Student: The target is a protein containing a TetR-type helix-turn-helix domain, and the site is a mostly helical surface mixing glutamates with hydrophobic residues. The binder is a nanobody.

Target sequence: MPVDGRVARGDATRRIVLRRAVDIASVEGLDGLSLGRLATELDLSKSGVFALFGSKEELQLAAVETASAIFAENVVEPTLEVEQGIARLRALCANWLDYSERRVFPGGCFFFNTGAEFDARTGRVHDAVANASRAFAQFIRSTAVEARKAGHLRESVDVNRLAFELHALGRAANADSVMFGGTEPYALARAAITARLDAAAVP

Starting nanobody: EVQLVESGGGLVQPGGSLTLSCAASGFYIVLFVMAWYRQAPGKKRELVAYIGRFGSADYMKSVKGRFTISRDNAKNSVYLQMNSLRAEDTAVYYCAAGYRPDRWKYWGQGTLVTVSS

Predicted starting complex, target first:
Amino acid sequence: MPVDGRVARGDATRRIVLRRAVDIASVEGLDGLSLGRLATELDLSKSGVFALFGSKEELQLAAVETASAIFAENVVEPTLEVEQGIARLRALCANWLDYSERRVFPGGCFFFNTGAEFDARTGRVHDAVANASRAFAQFIRSTAVEARKAGHLRESVDVNRLAFELHALGRAANADSVMFGGTEPYALARAAITARLDAAAVP
Amino acid sequence: EVQLVESGGGLVQPGGSLTLSCAASGFYIVLFVMAWYRQAPGKKRELVAYIGRFGSADYMKSVKGRFTISRDNAKNSVYLQMNSLRAEDTAVYYCAAGYRPDRWKYWGQGTLVTVSS
Repeated sequence: MPVDGRVARGDATRRIVLRRAVDIASVEGLDGLSLGRLATELDLSKSGVFALFGSKEELQLAAVETASAIFAENVVEPTLEVEQGIARLRALCANWLDYSERRVFPGGCFFFNTGAEFDARTGRVHDAVANASRAFAQFIRSTAVEARKAGHLRESVDVNRLAFELHALGRAANADSVMFGGTEPYALARAAITARLDAAAVP
Repeated sequence: EVQLVESGGGLVQPGGSLTLSCAASGFYIVLFVMAWYRQAPGKKRELVAYIGRFGSADYMKSVKGRFTISRDNAKNSVYLQMNSLRAEDTAVYYCAAGYRPDRWKYWGQGTLVTVSS
């Protein structure tokens, strides 16, 4: 029985700014964010936008949080509504590829792009991006573990390897589609994922 | 499947301190924003504090400066450190997980905190 909470003043404006910020970052990277640019683009006062975040780093961290919420709503939430087991694992992969292909973020998957940008760095923004990426990798793995526990995958299946392979196929589809255009990489990834899961499944 | 289990509640004197813990199973809290709510007898459940996926926190006015929410993603747990407790802090405290602060998906069963001399 959830009860709606109220958030701090300025939440609607903050939400509008952050939605634009994550879209910019998905294409240009988190380094490409600018409080002044966002204020100008959205026809907001620069002082008002600076008051919401205080610094570029805080804007970048808030963007990662916003992107994580959008990702969760598009991928995690619908996946968790499917019953545990191989059906959920298939749904996870389908929802993830749909999210990337539909350009929920204009630059493709926010986390692959910002991950590459920040992977060799240190600091709070790196930590946020790395933690988000690790969480998704663990989500794939735990979903596969539960599918094997349910008797839906063969007991001999290496769930760590399976999760890595599924993650790699989605990553490749996103990267190729963003780089070269078109949706063929997603068709290839779907076919490969289907074949891989069918081979792992109990007959 | 998904569970949030609170612990650490109990009886404490005014001015005292308690630490509440919330352990999650069946999911990884790093995917979620987390919150503590409380409900006193005859009152609506109210937000006490929430913490974003990456550590930003916000508090209701009456507890700001006295309570601290924290998360430990490695232990899959969320904490509420409660200091300078007052009689009006007496309530059942609930842990919540959601995709954003206005969409709480999972709730714990609650832990009772009683502040009384």

How do they meet?

Tutor: Every structure and outcome here is computed, with no binding measurements behind it. Numbering runs sequentially along each chain, without an antibody scheme. The nanobody's first binding loop, CDR1, covers a hydrophobic patch around target V76, A135 and F139. CDR2 sits by target E65, and CDR3 brings positive charges to target E73, E77 and E81.

Student: Would the CDR3 mutation Y99K disrupt binding?

Tutor: Yes, predicted binding is severely disrupted. Y99 rests against target A72 and E77, while the lysine design cannot be placed reliably on the target. A positive charge might seem suited to a nearby glutamate, but it probably cannot replace the ring's broad packing surface.

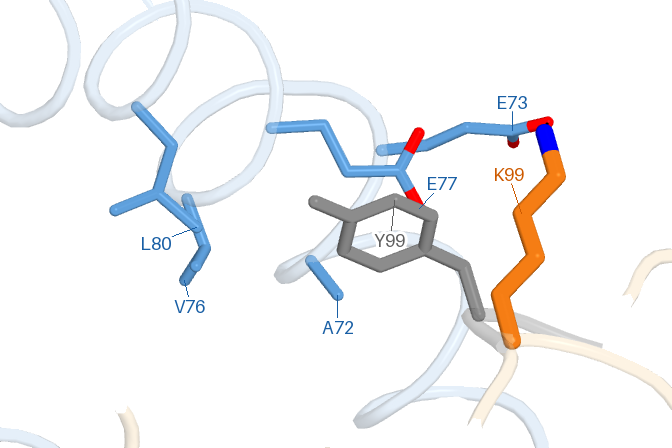
Y99K beside target A72, E73, V76 and E77, with the old side chain gray, the new one orange and target residues blue. Here and below, any dashes link polar atoms that lie close in one sampled model; the description keeps to bonds found in a majority of the models.

Student: Does V33T, in CDR1, make the nanobody bind better?

Tutor: No, it is predicted to bind far worse. V33 only grazes target E65, yet no dependable binding arrangement emerges with the similarly sized, more polar threonine. That faint contact does not explain so large a loss.

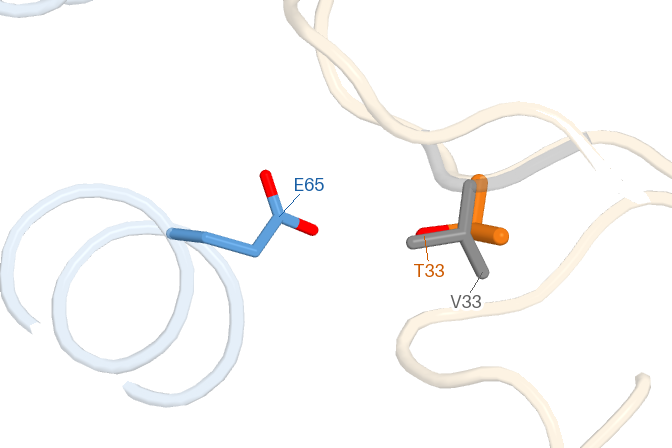
V33T in the nanobody, with target E65.

Student: Is G52L, in CDR2, predicted to strengthen or weaken binding?

Tutor: It is predicted to strengthen it greatly, making this design the current lead. Glycine hardly reaches target E65, whereas leucine lies against it. Glutamate has a hydrocarbon stem beneath its charged tip, and leucine plausibly fills empty space beside that stem.

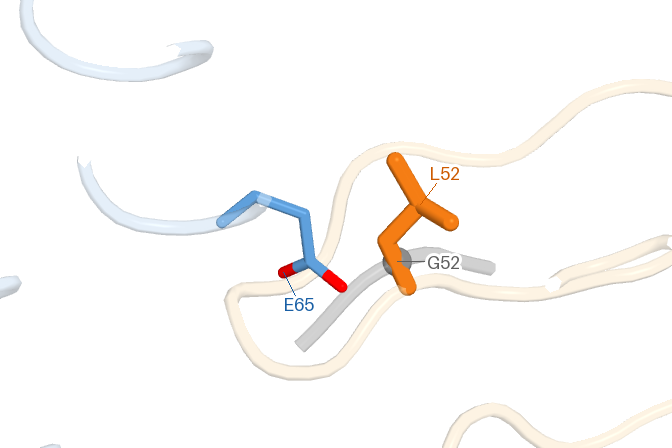
G52L in the nanobody, with target E65.

Student: Would adding L31F in CDR1 disrupt binding?

Tutor: Yes, modelled binding falls below the current lead's. L31 nestles among target V76, A135 and F139. Phenylalanine keeps those and adds target F136, and binder Y28 and F54 gain contacts too, but binder R103 loses its salt bridge to target E77. The larger ring may disturb the fit elsewhere.

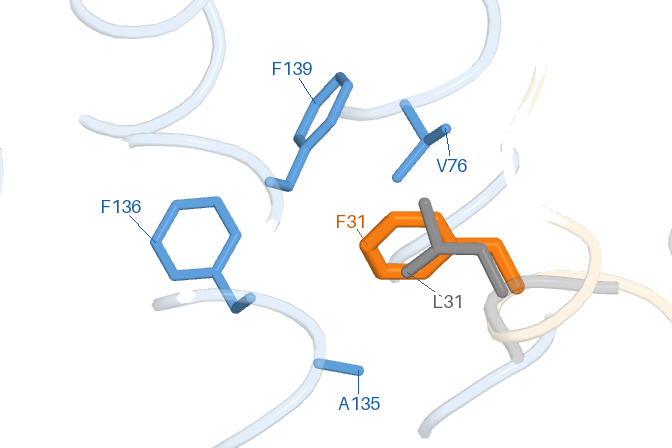
L31F among target V76, A135, F136 and F139.

Student: Does Y99R improve binding?

Tutor: No, predicted binding is far worse. In the current lead, Y99 spreads across target A72, E73, V76 and E77, and arginine leaves no convincing complex. As with lysine, a flexible cation seems a poor match for this spot, despite the acids around it.

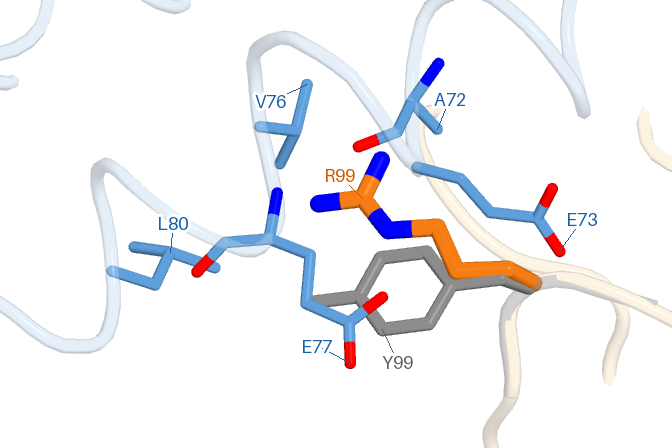
Y99R laid onto the earlier design's pose, near target A72, E73, V76 and E77.

Student: Does Y99W, which keeps an aromatic ring, strengthen or weaken binding?

Tutor: It is predicted to weaken it. Tryptophan covers the same target residues and adds a hydrogen bond to E77, while binder F54 gains contact with target S68. However, binder K105 loses its salt bridge to target E77. A ring appears better tolerated than a charge, but tyrosine stays.

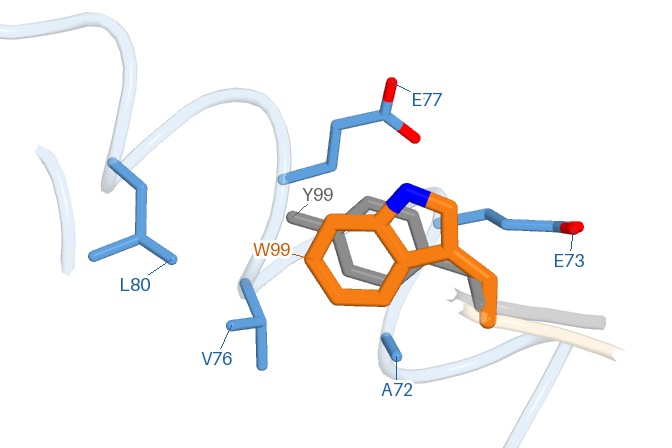
Y99W beside target A72, E73, V76 and E77.

Student: Would L31W disrupt binding?

Tutor: Yes, computed binding drops sharply. Tryptophan retains target V76 and A135 and reaches F71 and F136, but gives up F139. Taken with L31F, this suggests that the patch tolerates added bulk poorly, even when the side chain touches more residues.

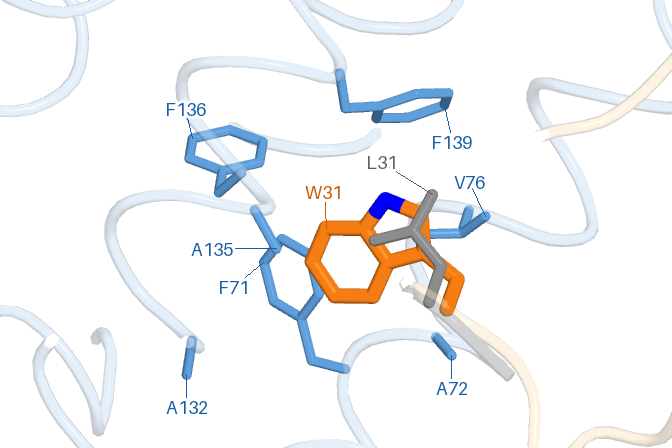
L31W among target F71, V76, A135, F136 and F139.

Student: Does Y28I, also in CDR1, make it bind better?

Tutor: Yes, predicted binding goes up, so the current lead now carries G52L and Y28I. Tyrosine touches target Q138 and S142; isoleucine keeps Q138 and trades S142 for F139. Binder F32 also meets target L80, and binder F54 meets target S68. A compact hydrophobic side chain may let the loop settle more snugly.

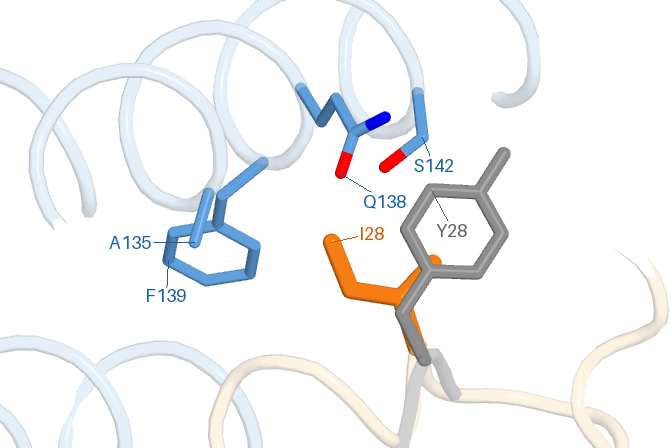
Y28I near target A135, Q138, F139 and S142.

Student: Do L31F, R53T in CDR2 and R100Y in CDR3 together strengthen or weaken binding?

Tutor: They are predicted to weaken it greatly. The salt bridges from binder R53 to target E65 and binder R100 to target E73 give way to hydrogen bonds, while F31 adds target F71 and F136. The nanobody shifts, loses some packing through F32 and F54, and brings its R103 near the like-charged target R15. Poorer charge pairing is plausible, but no single mutation can be blamed.

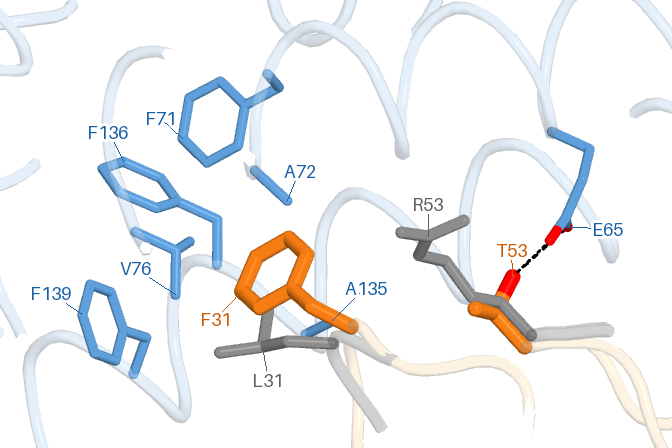
L31F and R53T with target E65, F71, V76, A135, F136 and F139.

Student: Would Y99L disrupt binding?

Tutor: Yes, the predicted loss is large. Leucine touches target A72, E73 and E77 just as tyrosine does, so the local contacts do not explain it. Binder R53 does lose its backbone hydrogen bond to target E65, hinting that shape at position 99 affects how CDR2 sits.

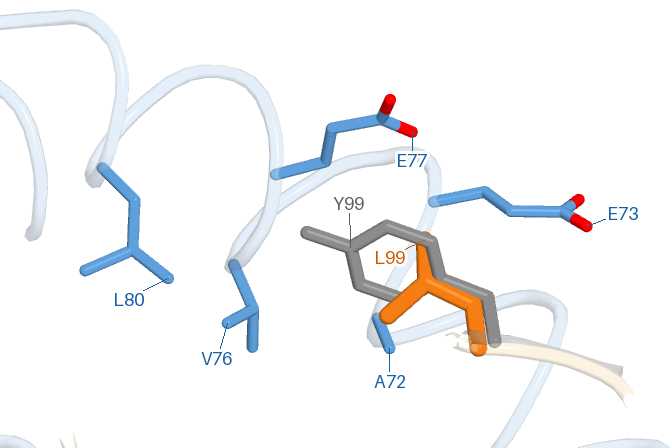
Y99L beside target A72, E73, V76 and E77.

Student: Does combining R53A, Y99H and R100Y improve binding?

Tutor: No, it is expected to bind far worse, and no trustworthy placement emerges. The design removes the arginines paired with target E65 and E73, along with the tyrosine lying on target A72, E73 and E77. Any of these losses could contribute.

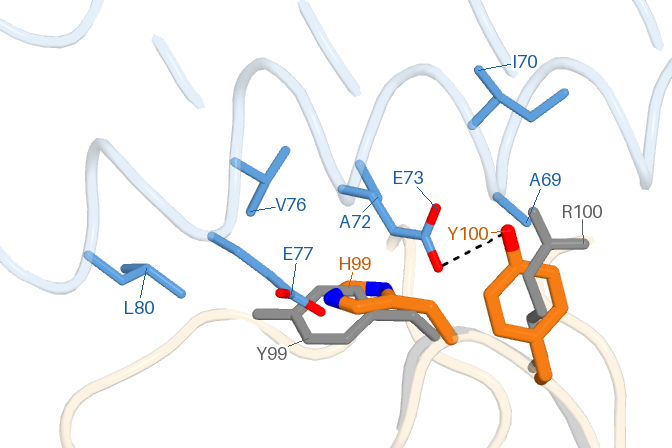
Y99H and R100Y near target A69, A72, E73 and E77.

Student: Is L31I predicted to strengthen or weaken binding?

Tutor: Predicted binding weakens. Isoleucine contacts the same target V76, A135 and F139, though binder F54 loses touch with target S68. Since the two side chains are equal in size, branching closer to the backbone probably fits less well here.

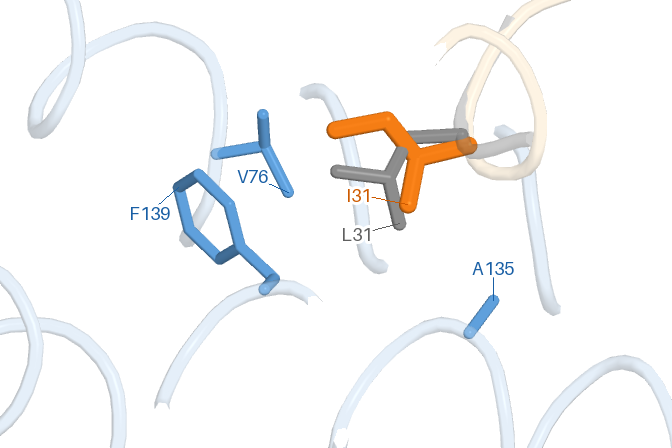
L31I among target V76, A135 and F139.

Student: Would G26A, in CDR1, disrupt binding?

Tutor: No, predicted binding looks undisturbed, and the current lead stays. G26 just brushes target L80 and R88, while alanine makes no lasting contact. Binder F32 loses its contact with target L80 at little apparent cost, suggesting that this edge contributes little.

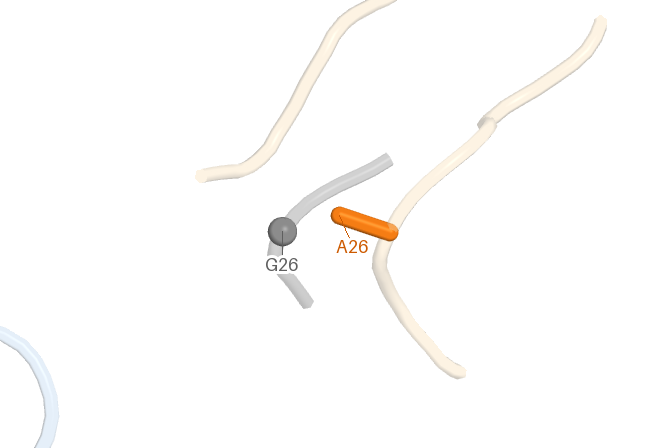
G26A in the nanobody, with no target residue close enough to be drawn.

Student: Do V30M, L52H and R53K together make it bind better?

Tutor: No, modelled binding is far worse. In CDR1, M30 keeps target A135 and adds R134, and in CDR2, H52 adds a hydrogen bond to target E65. But K53 engages only target S68, abandoning arginine's hold on E65 and A69. Binder R103 also loses its bridge to target E77. The new contacts apparently cannot compensate, though the mutations' effects are not separable.

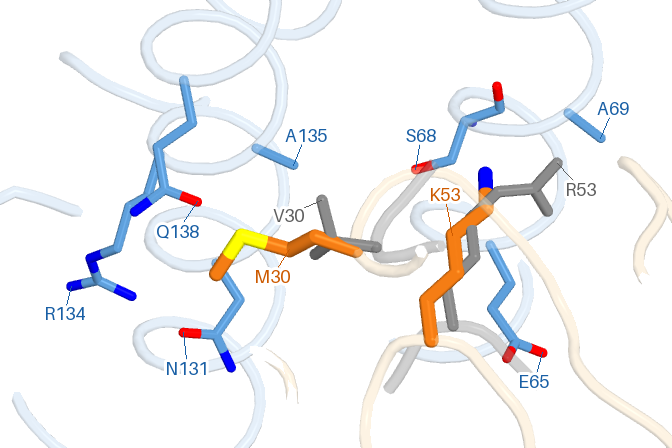
R53K and V30M with target E65, S68, A69, R134 and A135.

Student: Does R53K with Y59I and Y99T strengthen or weaken binding?

Tutor: It is predicted to weaken it. K53 again touches target S68 without bridging to E65, so keeping the charge does not keep the interaction. T99 retains tyrosine's partners, adds target A69 and hydrogen-bonds to E73, while CDR2 position 59 stays off the interface. New CDR1 contacts with target V76, L80 and R88 may cushion the loss.

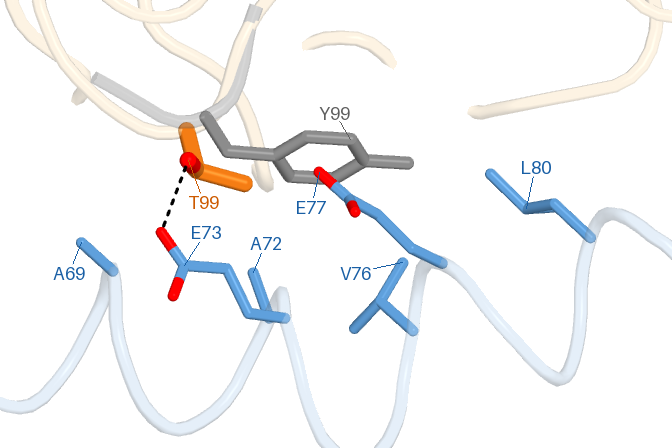
Y99T beside target A69, A72, E73 and E77.

Student: Would R53L alone disrupt binding?

Tutor: Yes, predicted binding is badly disrupted, with no reliable docking. R53 lies along target E65, S68 and A69, holding E65 through both a salt bridge and a backbone hydrogen bond. Leucine lacks the charge and reach, and this isolated mutation supports reading arginine as an anchor.

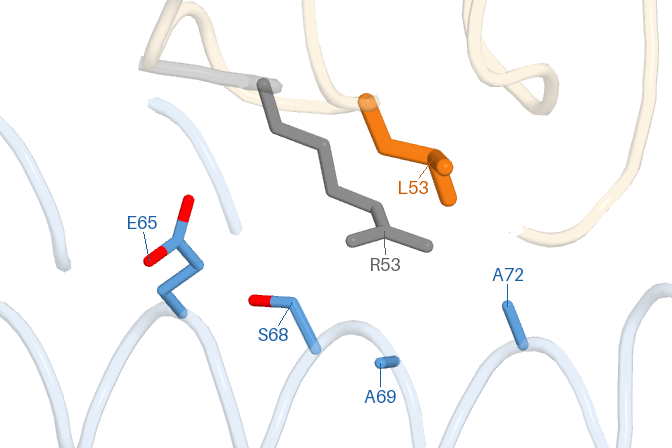
R53L near target E65, S68, A69 and A72.

Student: Do F54V and D58E in CDR2, with P101S in CDR3, improve binding?

Tutor: No, predicted binding stays about the same, so none is kept. Valine retains target V64 and E65, gives up S68, N131 and A132, and gains a backbone hydrogen bond to E65. Binder positions 58 and 101 make no persistent contact either way, and binder R100 slips off target A69. Gains and losses may cancel.

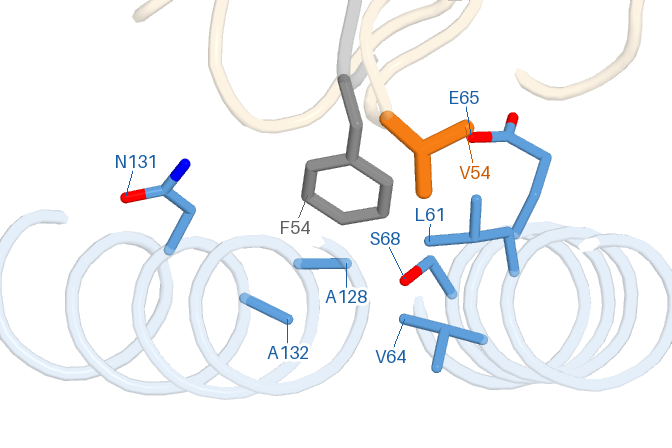
F54V with target V64, E65, S68, N131 and A132.

Student: Is F54V with G26E and V30A predicted to strengthen or weaken binding?

Tutor: It is predicted to strengthen it, and this design becomes the current lead. V54 again makes the backbone hydrogen bond to target E65, and touches V64 and A128. A30 keeps valine's contact with target A135, E26 skims target Q84 instead of L80 and R88, and binder F32 leaves target L80. Smaller side chains at 30 and 54 may allow closer seating, but the credit belongs to the combination.

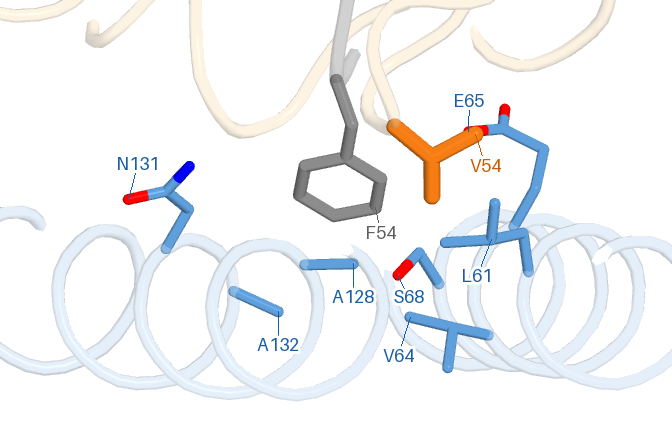
F54V with target L61, V64, E65 and A128.

Student: Which design is best overall?

Tutor: The one carrying G26E, Y28I, V30A, G52L and F54V. It is predicted to bind far better than the start, with a confidently modelled interface.

Its sequence: EVQLVESGGGLVQPGGSLTLSCAASEFIIALFVMAWYRQAPGKKRELVAYILRVGSADYMKSVKGRFTISRDNAKNSVYLQMNSLRAEDTAVYYCAAGYRPDRWKYWGQGTLVTVSS

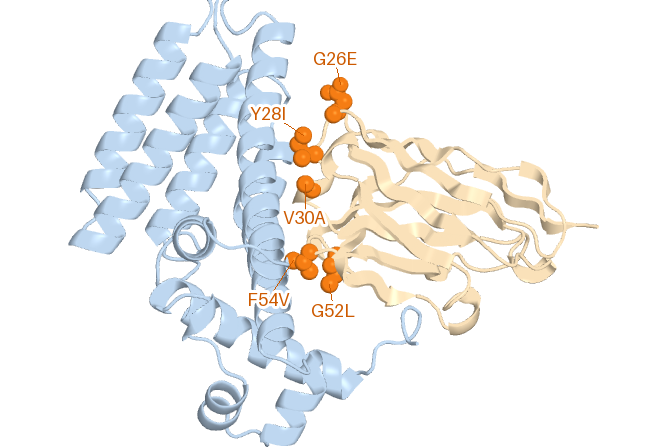
The whole final complex, with the target pale blue, the nanobody pale orange and side chains that differ from the start as orange spheres.

Student: What does this target want from a binder?

Tutor: The predictions favor arginines facing its glutamates: binder R53 at target E65, R100 at E73, and R103 at E73 and E77. The evidence is strongest for R53, since R100 changes only in combinations and R103 is never varied.

They also favor closely fitted packing: tyrosine at binder position 99 across target A72 to E77, leucine at 31 among target V76, A135 and F139, leucine at 52 against target E65, and isoleucine at 28 by target Q138. Small side chains at binder 30 and 54 do well together with E26.

In the binder, they argue against extra bulk or earlier branching at 31, threonine at 33, and replacing R53 or Y99, particularly putting a positive charge or leucine at 99. Additional contacts alone are a poor guide to predicted binding here; the favored side chains fit the available space while preserving the arginine salt bridges.